Interviewer: The target is the auto-transporter adhesin head GIN domain-containing protein from Flavobacteriales: MKTLKILMLLLATVSANLFAQRTIQFGKFTDKDGYPVKGTSFERGFEKQIIVNSYLVSNGNSVTITIPNSPAVNAFQSIVNSKFALQNGEISIVQIQAERKAVSQKIQMTAIKVTSVQLGDGTATIVLEPATLDNVYTGMNGNTR

The starting antibody Fv, with each chain numbered sequentially, is: VH: QVQLQESGPGLVKPSETLSLTCTVSGFSITLNDGHWVRQAPGKGLEWLGVIYVGDLPNYNTPFTSRLTISVDTSKNQFSLKLSSVTAADTAVYYCARLEGGDEPHWGQGTLVTVSS VL: EIVLTQSPDFQSVTPKEKVTITCRASQSVDSELHWYQQKPDQSPKLLIKHASKLESGIPSRFSGSGSGTDFTLTINSLEAEDAATYYCQQDDGDPFTFGQGTKLEIK

Predicted starting complex, target first:
């Protein structure tokens, strides 16, 4: 009886982990000179990308992101409300299930003005105004390789 | 003007802990990177690790068991502790700001000698 | 870890000559390869960032080229003040790594 309870508990925890799916987002941006704005991600396939805690695409293609504090915040701050723009930006929406990663969507942006950088407790909220925005959807099993 | 300055004991006995502090002015460590780099006499530059506020430090693999990098945002400082030192840890230690899109800034370096 | 291998380790060069130093990465670092100069008892000084972008205040005789795994630092007309040790450094991946250095001497 105790062995069966332990086995059922182990099976339940393994089953929960196997079916657990989570979504994470990464930002890959280039500065006004075309060089990467480096983030702190260690995720394989997304190394040195910016971890995006949340994003919102608003009417008129305005994009608001919340990112952790990091040197990347300074890159956005340095051009806020200036004549300069980030050349390119891409938010990858990544589905993680067990050990597999699949990019389900990319939000691709060009000529990105930064209109606001607001610092919070441990994060920064950044408002992006791209000249172009394109949503690219990939299959449910899209490969990050 | 951005400045970084290393401080701490210049002499450490074998098996003890090397402890250094980098004092930062001209920017906030909260939004910036704190790197440690060392150079043994007559040798090349060796990256030790980095700290970002609100994240775990990232260490160069050979040092993961001995190295601790920490930050004190209220003092605008970050620190290095290297435990169980030997003569091989004798080096000039630099703190640096290497990321964030503008020019890098290095401290002047401080020599730490490990000797009995 | 991304290993950077410089060549040569040491070079003695006559003033006004062209000097070429190479850096090879064990895997692609795209353009995230930077060049430093270090004189005795001084902190490293950035010369070139992103493989080819000359840092402000650095003389135009310095140039960099390459991408991926193969990079070159060139000094087109060596000056006496260029006697130093030169390092390549990458920050495309963790850990950050430096090449082993190239020492240039005049004569």
């Amino acid at each position: 009886m105790k062995t069966l309870k332990i086995l059922m508990l182990l099976l339940a925890t393994v089953s929960a982990n196997l079916f657990a799916q989570r979504t994470i987002q990464f930002g890959k941006f280039t500065d006004k000179d075309g060089y990467p704005v480096k983030g702190t991600s260690f995720e394989r396939g997304f190394e040195k990308q910016i971890i995006v805690n949340s994003y919102l695409v608003s009417n008129g293609n305005s994009v608001t992101i919340t990112i952790p504090n990091s040197p990347a915040v300074n890159a956005f701050q340095s051009i806020v409300n200036s004549k300069f723009a980030l050349q390119n930006g891409e938010i990858s929406i990544v589905q993680i299930q067990a050990e597999r990663k699949a990019v389900s969507q990319k939000i691709q942006m060009t000529a990105i003005k930064v209109t606001s950088v607001q610092l919070g407790d441990g994060t920064a909220t950044i408002v992006l105004e791209p000249a172009t925005l394109d949503n690219v959807y990939t299959g449910m099993n899209g490969n990050t390789r | 003007q951005v400045q970084l300055q290393e401080s701490g004991p210049g002499l450490v006995k074998p098996s003890e802990t090397l402890s250094l502090t980098c004092t930062v002015s001209g920017f906030s460590i909260t939004l910036n990177d704190g790197h440690w780099v060392r150079q043994a006499p007559g040798k090349g530059l060796e990256w030790l690790g980095v700290i970002y506020v609100g994240d775990l430090p990232n260490y160069n693999t050979p040092f993961t068991s001995r190295l601790t990098i920490s930050v004190d945002t209220s003092k605008n400082q970050f620190s290095l502790k290297l435990s169980s030192v030997t003569a091989a840890d004798t080096a000039v230690y630099y703190c640096a700001r290497l990321e964030g899109g503008d020019e890098p800034h290095w401290g002047q370096g401080t020599l730490v000698t490990v000797s009995s | 870890e991304i290993v950077l291998t410089q060549s040569p380790d040491f070079q003695s060069v006559t003033p006004k000559e062209k000097v070429t130093i190479t850096c090879r990465a064990s895997q692609s670092v795209d353009s995230e390869l930077h060049w430093y100069q270090q004189k005795p008892d001084q902190s490293p000084k950035l010369l070139i960032k992103h493989a080819s972008k000359l840092e402000s205040g650095i003389p135009s005789r310095f140039s960099g080229s390459g991408s991926g795994t193969d990079f070159t630092l060139t000094i087109n007309s060596l000056e006496a003040e260029d006697a130093a040790t030169y390092y390549c450094q990458q920050d495309d991946g963790d850990p950050f790594t430096f090449g082993q250095g190239t020492k240039l001497e005049i004569k």

Designer: All structures here are modeled, and every effect on binding is a prediction drawn from them, not a measurement.

Interviewer: What does light-chain K53F, in CDR-L2, do?

Designer: It is predicted to diminish binding sharply. The lysine forms a salt bridge with target D33 and rests against target Y35. Phenylalanine could in principle meet that ring, but it cannot pair with the acid. The model finds no reliable placement for this variant, so the cause remains uncertain. K53 stays.

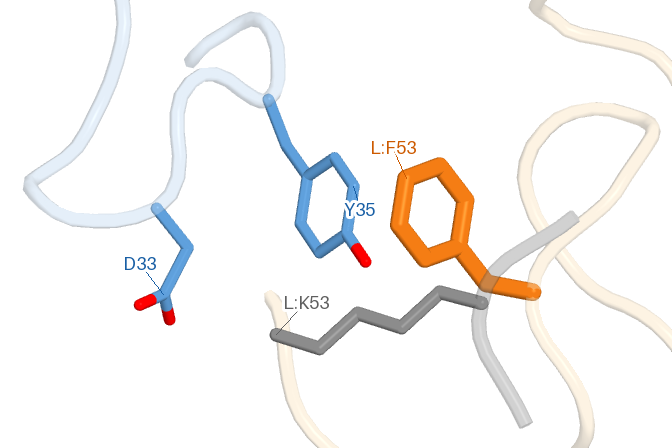
Light-chain K53F is shown with the old side chain in gray, the new one in orange, and target D33 and Y35 in blue. Only one of the repeated predictions is pictured each time, with dashes for its possible hydrogen bonds; the text goes by what most predictions agree on, which may be fewer bonds.

Interviewer: And light-chain E32W, in CDR-L1?

Designer: That variant is a far poorer predicted binder. The glutamate lies against target P36 and K38 and pairs with the lysine's positive charge. Tryptophan removes the acid and adds considerable bulk. Either could be responsible, but there is no trustworthy pose to tell them apart.

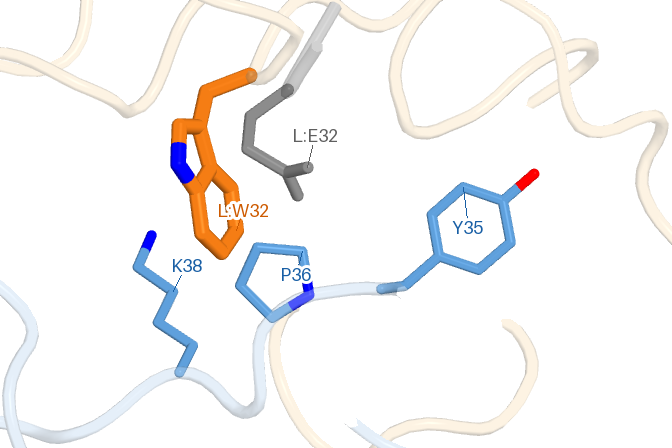
Light-chain E32W appears beside target Y35, P36 and K38.

Interviewer: How does heavy-chain N58H, in CDR-H2, fare?

Designer: It is expected to enhance affinity greatly, and it becomes the current lead. Both residues touch target F42, but with histidine, heavy-chain W47 and V50 reach that ring too. The flat imidazole may help seat F42 in a more enclosed, hydrophobic pocket. Elsewhere, light-chain D91 exchanges its packing against target K38 for a backbone hydrogen bond.

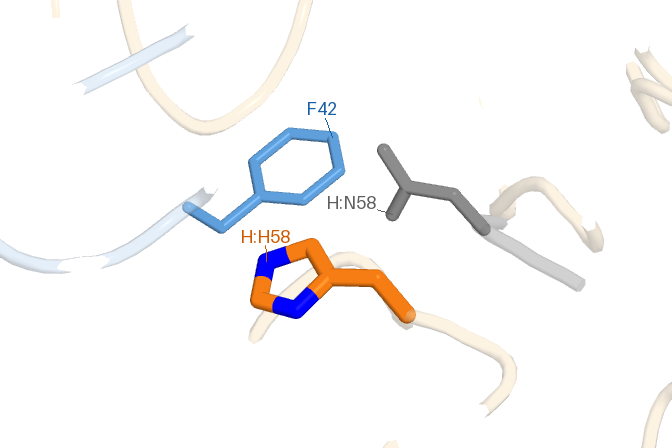
Heavy-chain N58H is shown with target F42.

Interviewer: On that lead, what about heavy-chain E99I, in CDR-H3?

Designer: By the score, it is inferior. In the current lead, E99 makes a salt bridge with target K48 and sits against target P71. Isoleucine only grazes target T40 and P71, and the antibody adopts a different pose. A hydrophobic side chain apparently gains too little here to replace the charge pair.

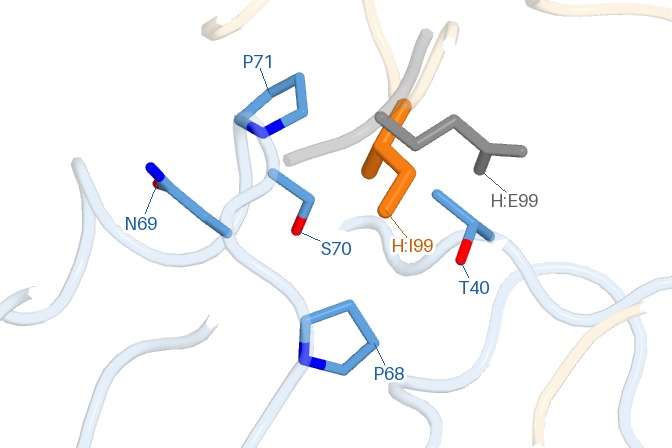
Heavy-chain E99I is shown near target T40, N69 and P71, with the old binder laid onto the new pose.

Interviewer: What happens with light-chain F96W, in CDR-L3?

Designer: The model makes it less likely to bind. Phenylalanine leans on target K48, whereas tryptophan contacts target F42. Meanwhile, heavy-chain D33 and E99 both lose their packing against target P71. The larger ring may shift the target enough to loosen its fit against the heavy chain, and F96 is kept.

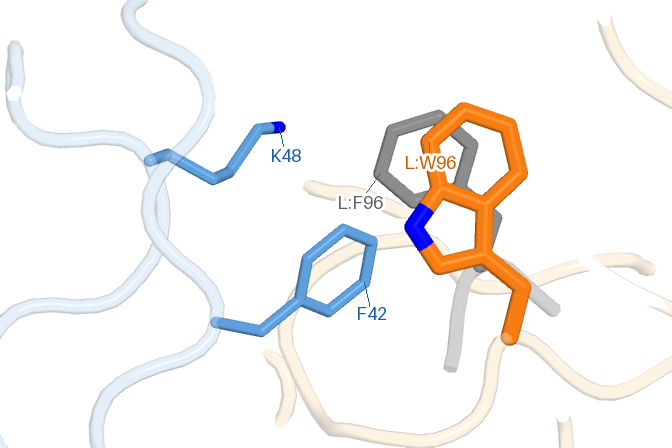
Light-chain F96W appears with target F42 and K48.

Interviewer: And light-chain H50V, in CDR-L2?

Designer: This mutation is expected to reduce affinity substantially. Valine still touches target Y35, as histidine does, but other contacts go. Heavy-chain Y52 and D55 lose their hydrogen bonds to target K48 and T40, respectively, and light-chain E32 comes away from target P36. Perhaps the short, branched side chain meets Y35 only at the expense of the wider fit.

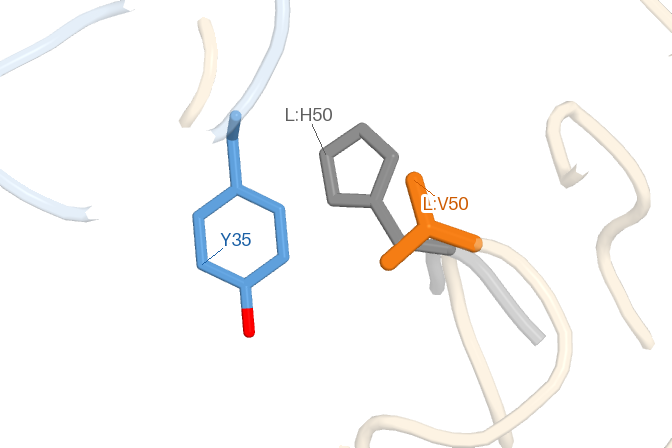
Light-chain H50V is drawn next to target Y35.

Interviewer: What is the prediction for heavy-chain E99R?

Designer: It is a much poorer predicted binder than the current lead. Arginine puts a positive charge where glutamate pairs with target K48, so repulsion is plausible, though the model cannot place this variant with confidence. Together with the isoleucine result, this suggests that the position needs its negative charge.

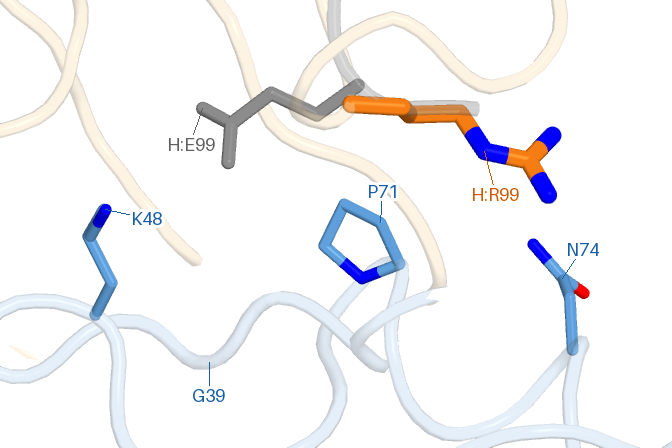
Heavy-chain E99R is shown with target G39, K48, P71 and N74.

Interviewer: How about heavy-chain V53S, in CDR-H2?

Designer: It is predicted to boost binding, and it joins N58H in the current lead. Valine has no consistent contact with the target, while serine just brushes target N69. A small polar group may suit the neighborhood of that amide better than a hydrophobic one, but so faint a contact explains little.

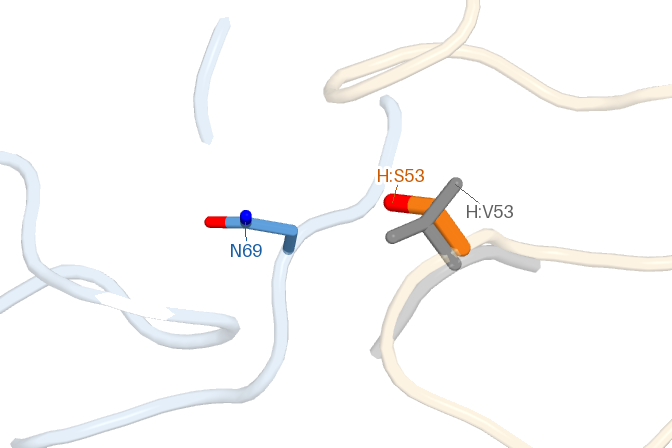
Heavy-chain V53S appears beside target N69.

Interviewer: And its neighbor, heavy-chain G54S?

Designer: That variant is superior by the score, so this serine is carried forward too. Glycine lightly touches target P68, N69 and G122, and serine keeps only the glancing contacts with P68 and N69. The contacts do not account for the gain. One possibility is that serine steadies the loop, since its backbone is less flexible than glycine's.

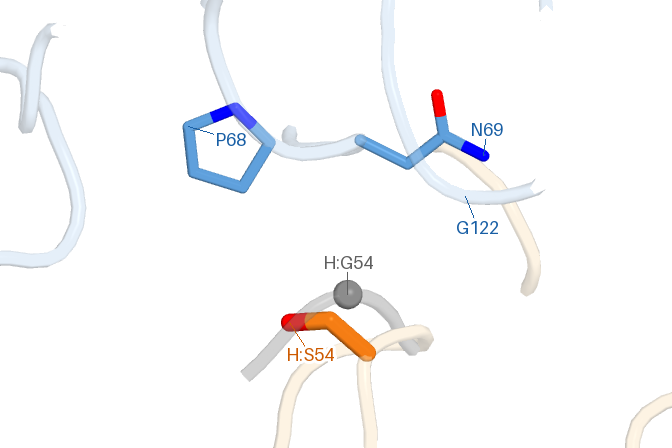
Heavy-chain G54S is shown with target P68, N69 and G122.

Interviewer: What does light-chain D94R, in CDR-L3, do?

Designer: By the model, it is far less likely to bind. Arginine keeps the aspartate's contact with target F42 and also reaches target K48, while heavy-chain N32 gains a hydrogen bond to target N74. However, heavy-chain W47 and V50 separate from F42, and heavy-chain Y52 loses its hydrogen bond to K48. A long, positive side chain beside that lysine probably disturbs both it and the nearby pocket.

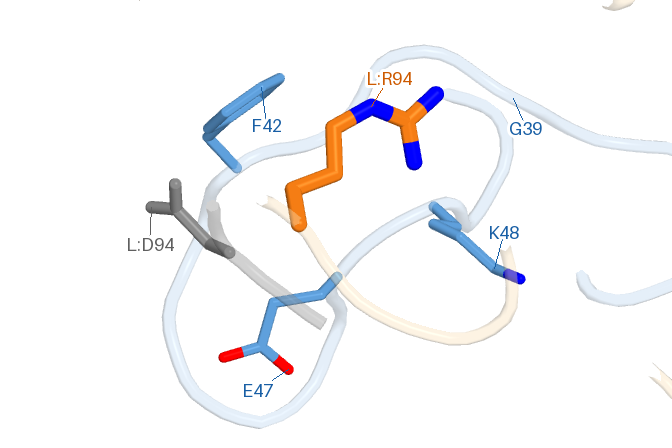
Light-chain D94R is drawn among target G39, F42, E47 and K48.

Interviewer: How does heavy-chain Y52Q, in CDR-H2, compare?

Designer: Predicted binding is essentially unchanged, and the current lead keeps its tyrosine. That residue lies against target T40 and P71 and hydrogen bonds to target K48. In a different pose, glutamine hydrogen bonds to the backbone of target T40 and F42 and contacts target S41, F42 and I51. The two arrangements seem to offer comparable value through different chemistry.

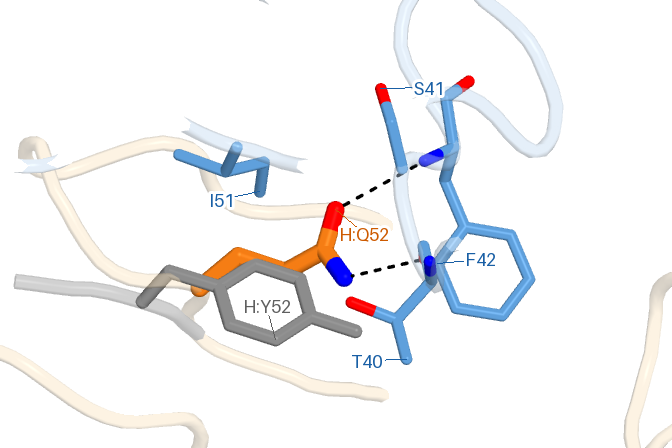
Heavy-chain Y52Q is shown with target T40, S41, F42 and I51, with the old binder laid onto the new pose.

Interviewer: What about heavy-chain D33S, in CDR-H1?

Designer: It is predicted to diminish binding strongly. The aspartate rests on target P71, which the smaller serine hardly reaches. The salt bridge between heavy-chain E99 and target K48 also disappears, so the aspartate may help hold the geometry that this charge pair needs.

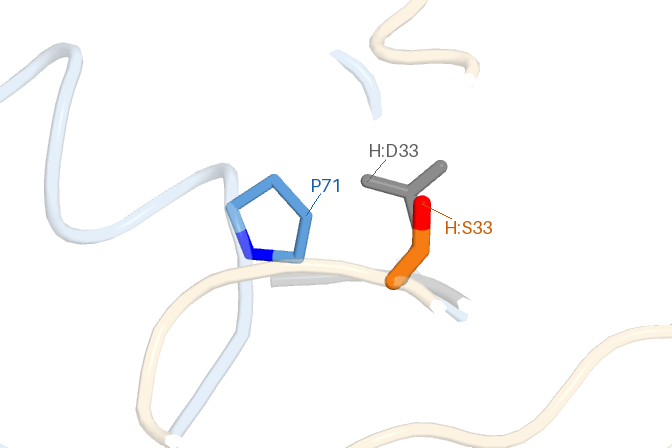
Heavy-chain D33S appears next to target P71.

Interviewer: And heavy-chain H58I?

Designer: It is far inferior by the score. Isoleucine still contacts target F42, but heavy-chain W47 and V50 no longer do, and heavy-chain Y52 loses its hydrogen bond to target K48. Light-chain K53 and D94 gain salt bridges with target D33 and K48, respectively, and heavy-chain N32 hydrogen bonds to target N74. These additions apparently cannot make up for a less enclosed F42.

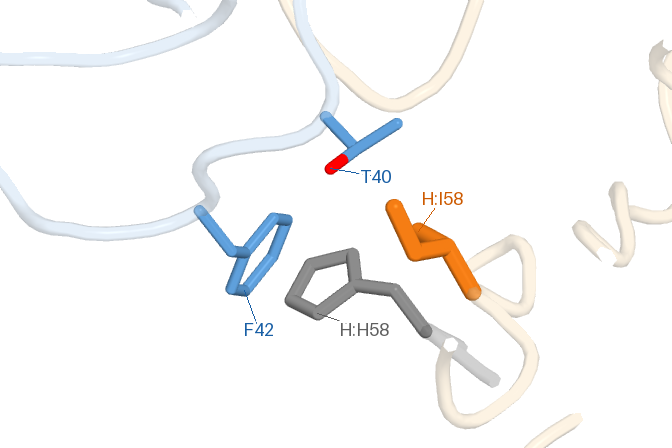
Heavy-chain H58I is shown with target T40 and F42.

Interviewer: What happens with heavy-chain S54R?

Designer: Arginine there is expected to reduce affinity. Serine skims target P68 and N69, while arginine finds no lasting partner. Since serine ranks above both glycine and arginine, a small side chain may be the best compromise, restraining the loop without adding unused bulk.

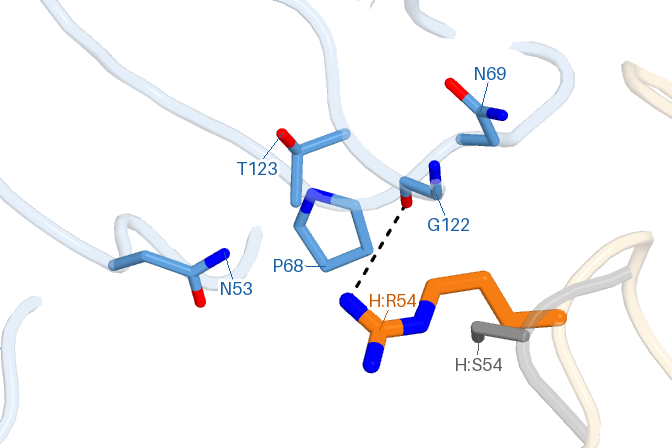
Heavy-chain S54R is drawn with target P68, N69, G122 and T123.

Interviewer: How does heavy-chain H58T fare?

Designer: It gives a much poorer predicted binder. Threonine keeps touching target F42, and heavy-chain N32 and light-chain D94 gain polar links to target N74 and K48, respectively. As with isoleucine, though, heavy-chain W47 and V50 lose F42, and heavy-chain Y52 loses its bond to K48. Of the residues tried here, only histidine brings that pocket together, which points to its ring shape more than to polarity or hydrophobicity alone.

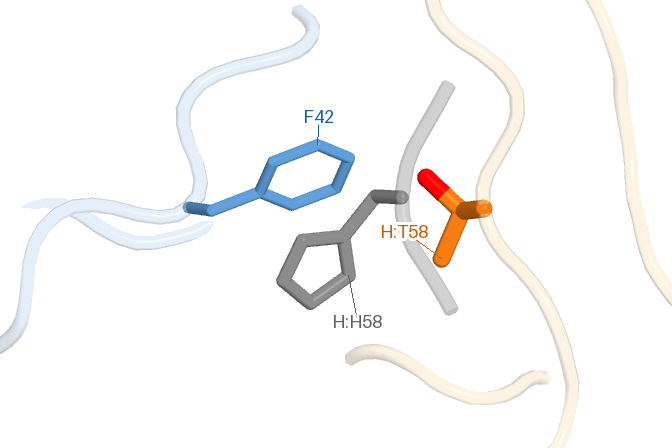
Heavy-chain H58T appears beside target F42.

Interviewer: Which variant is best overall?

Designer: The one carrying heavy-chain N58H, V53S and G54S, a far better predicted binder than the start. Its sequence is: VH: QVQLQESGPGLVKPSETLSLTCTVSGFSITLNDGHWVRQAPGKGLEWLGVIYSSDLPHYNTPFTSRLTISVDTSKNQFSLKLSSVTAADTAVYYCARLEGGDEPHWGQGTLVTVSS VL: EIVLTQSPDFQSVTPKEKVTITCRASQSVDSELHWYQQKPDQSPKLLIKHASKLESGIPSRFSGSGSGTDFTLTINSLEAEDAATYYCQQDDGDPFTFGQGTKLEIK

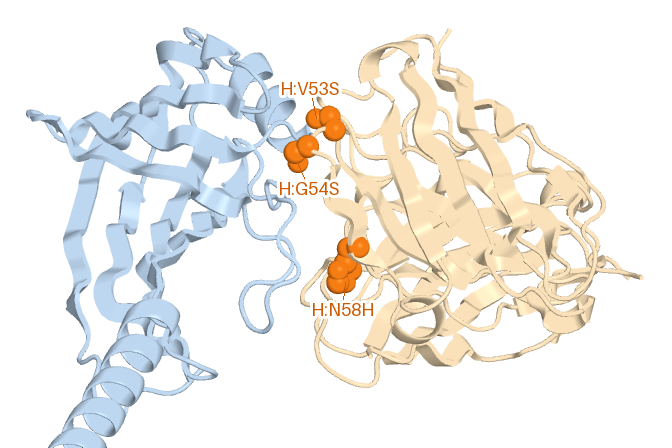
The whole final complex shows the target in pale blue and the binder in pale orange, with side chains that differ from the start as orange spheres.

Interviewer: So what does this target want from a binder?

Designer: The predictions favor a pocket around target F42, with histidine at heavy-chain 58 joined by heavy-chain W47 and V50 and light-chain D94 and F96. They favor acids facing the target's lysines: light-chain E32 and D91 for K38, and heavy-chain E99 for K48. Light-chain H50 and K53 cover target Y35, although the salt bridge from K53 is absent in the final model. Heavy-chain D33 and Y52 meet target P71, with glutamine tolerated at 52 in another pose, and heavy-chain L31 lies against target N69, V73 and N74. At the edge, small, polar serines are preferred at heavy-chain 53 and 54.

The predictions argue against replacing acids with arginine near target K48, putting larger rings at light-chain 32 or 96, and exchanging light-chain H50 or K53 for a hydrophobic residue. They also disfavor mutations that keep their own contact while loosening the rest of the interface, especially the pocket around F42.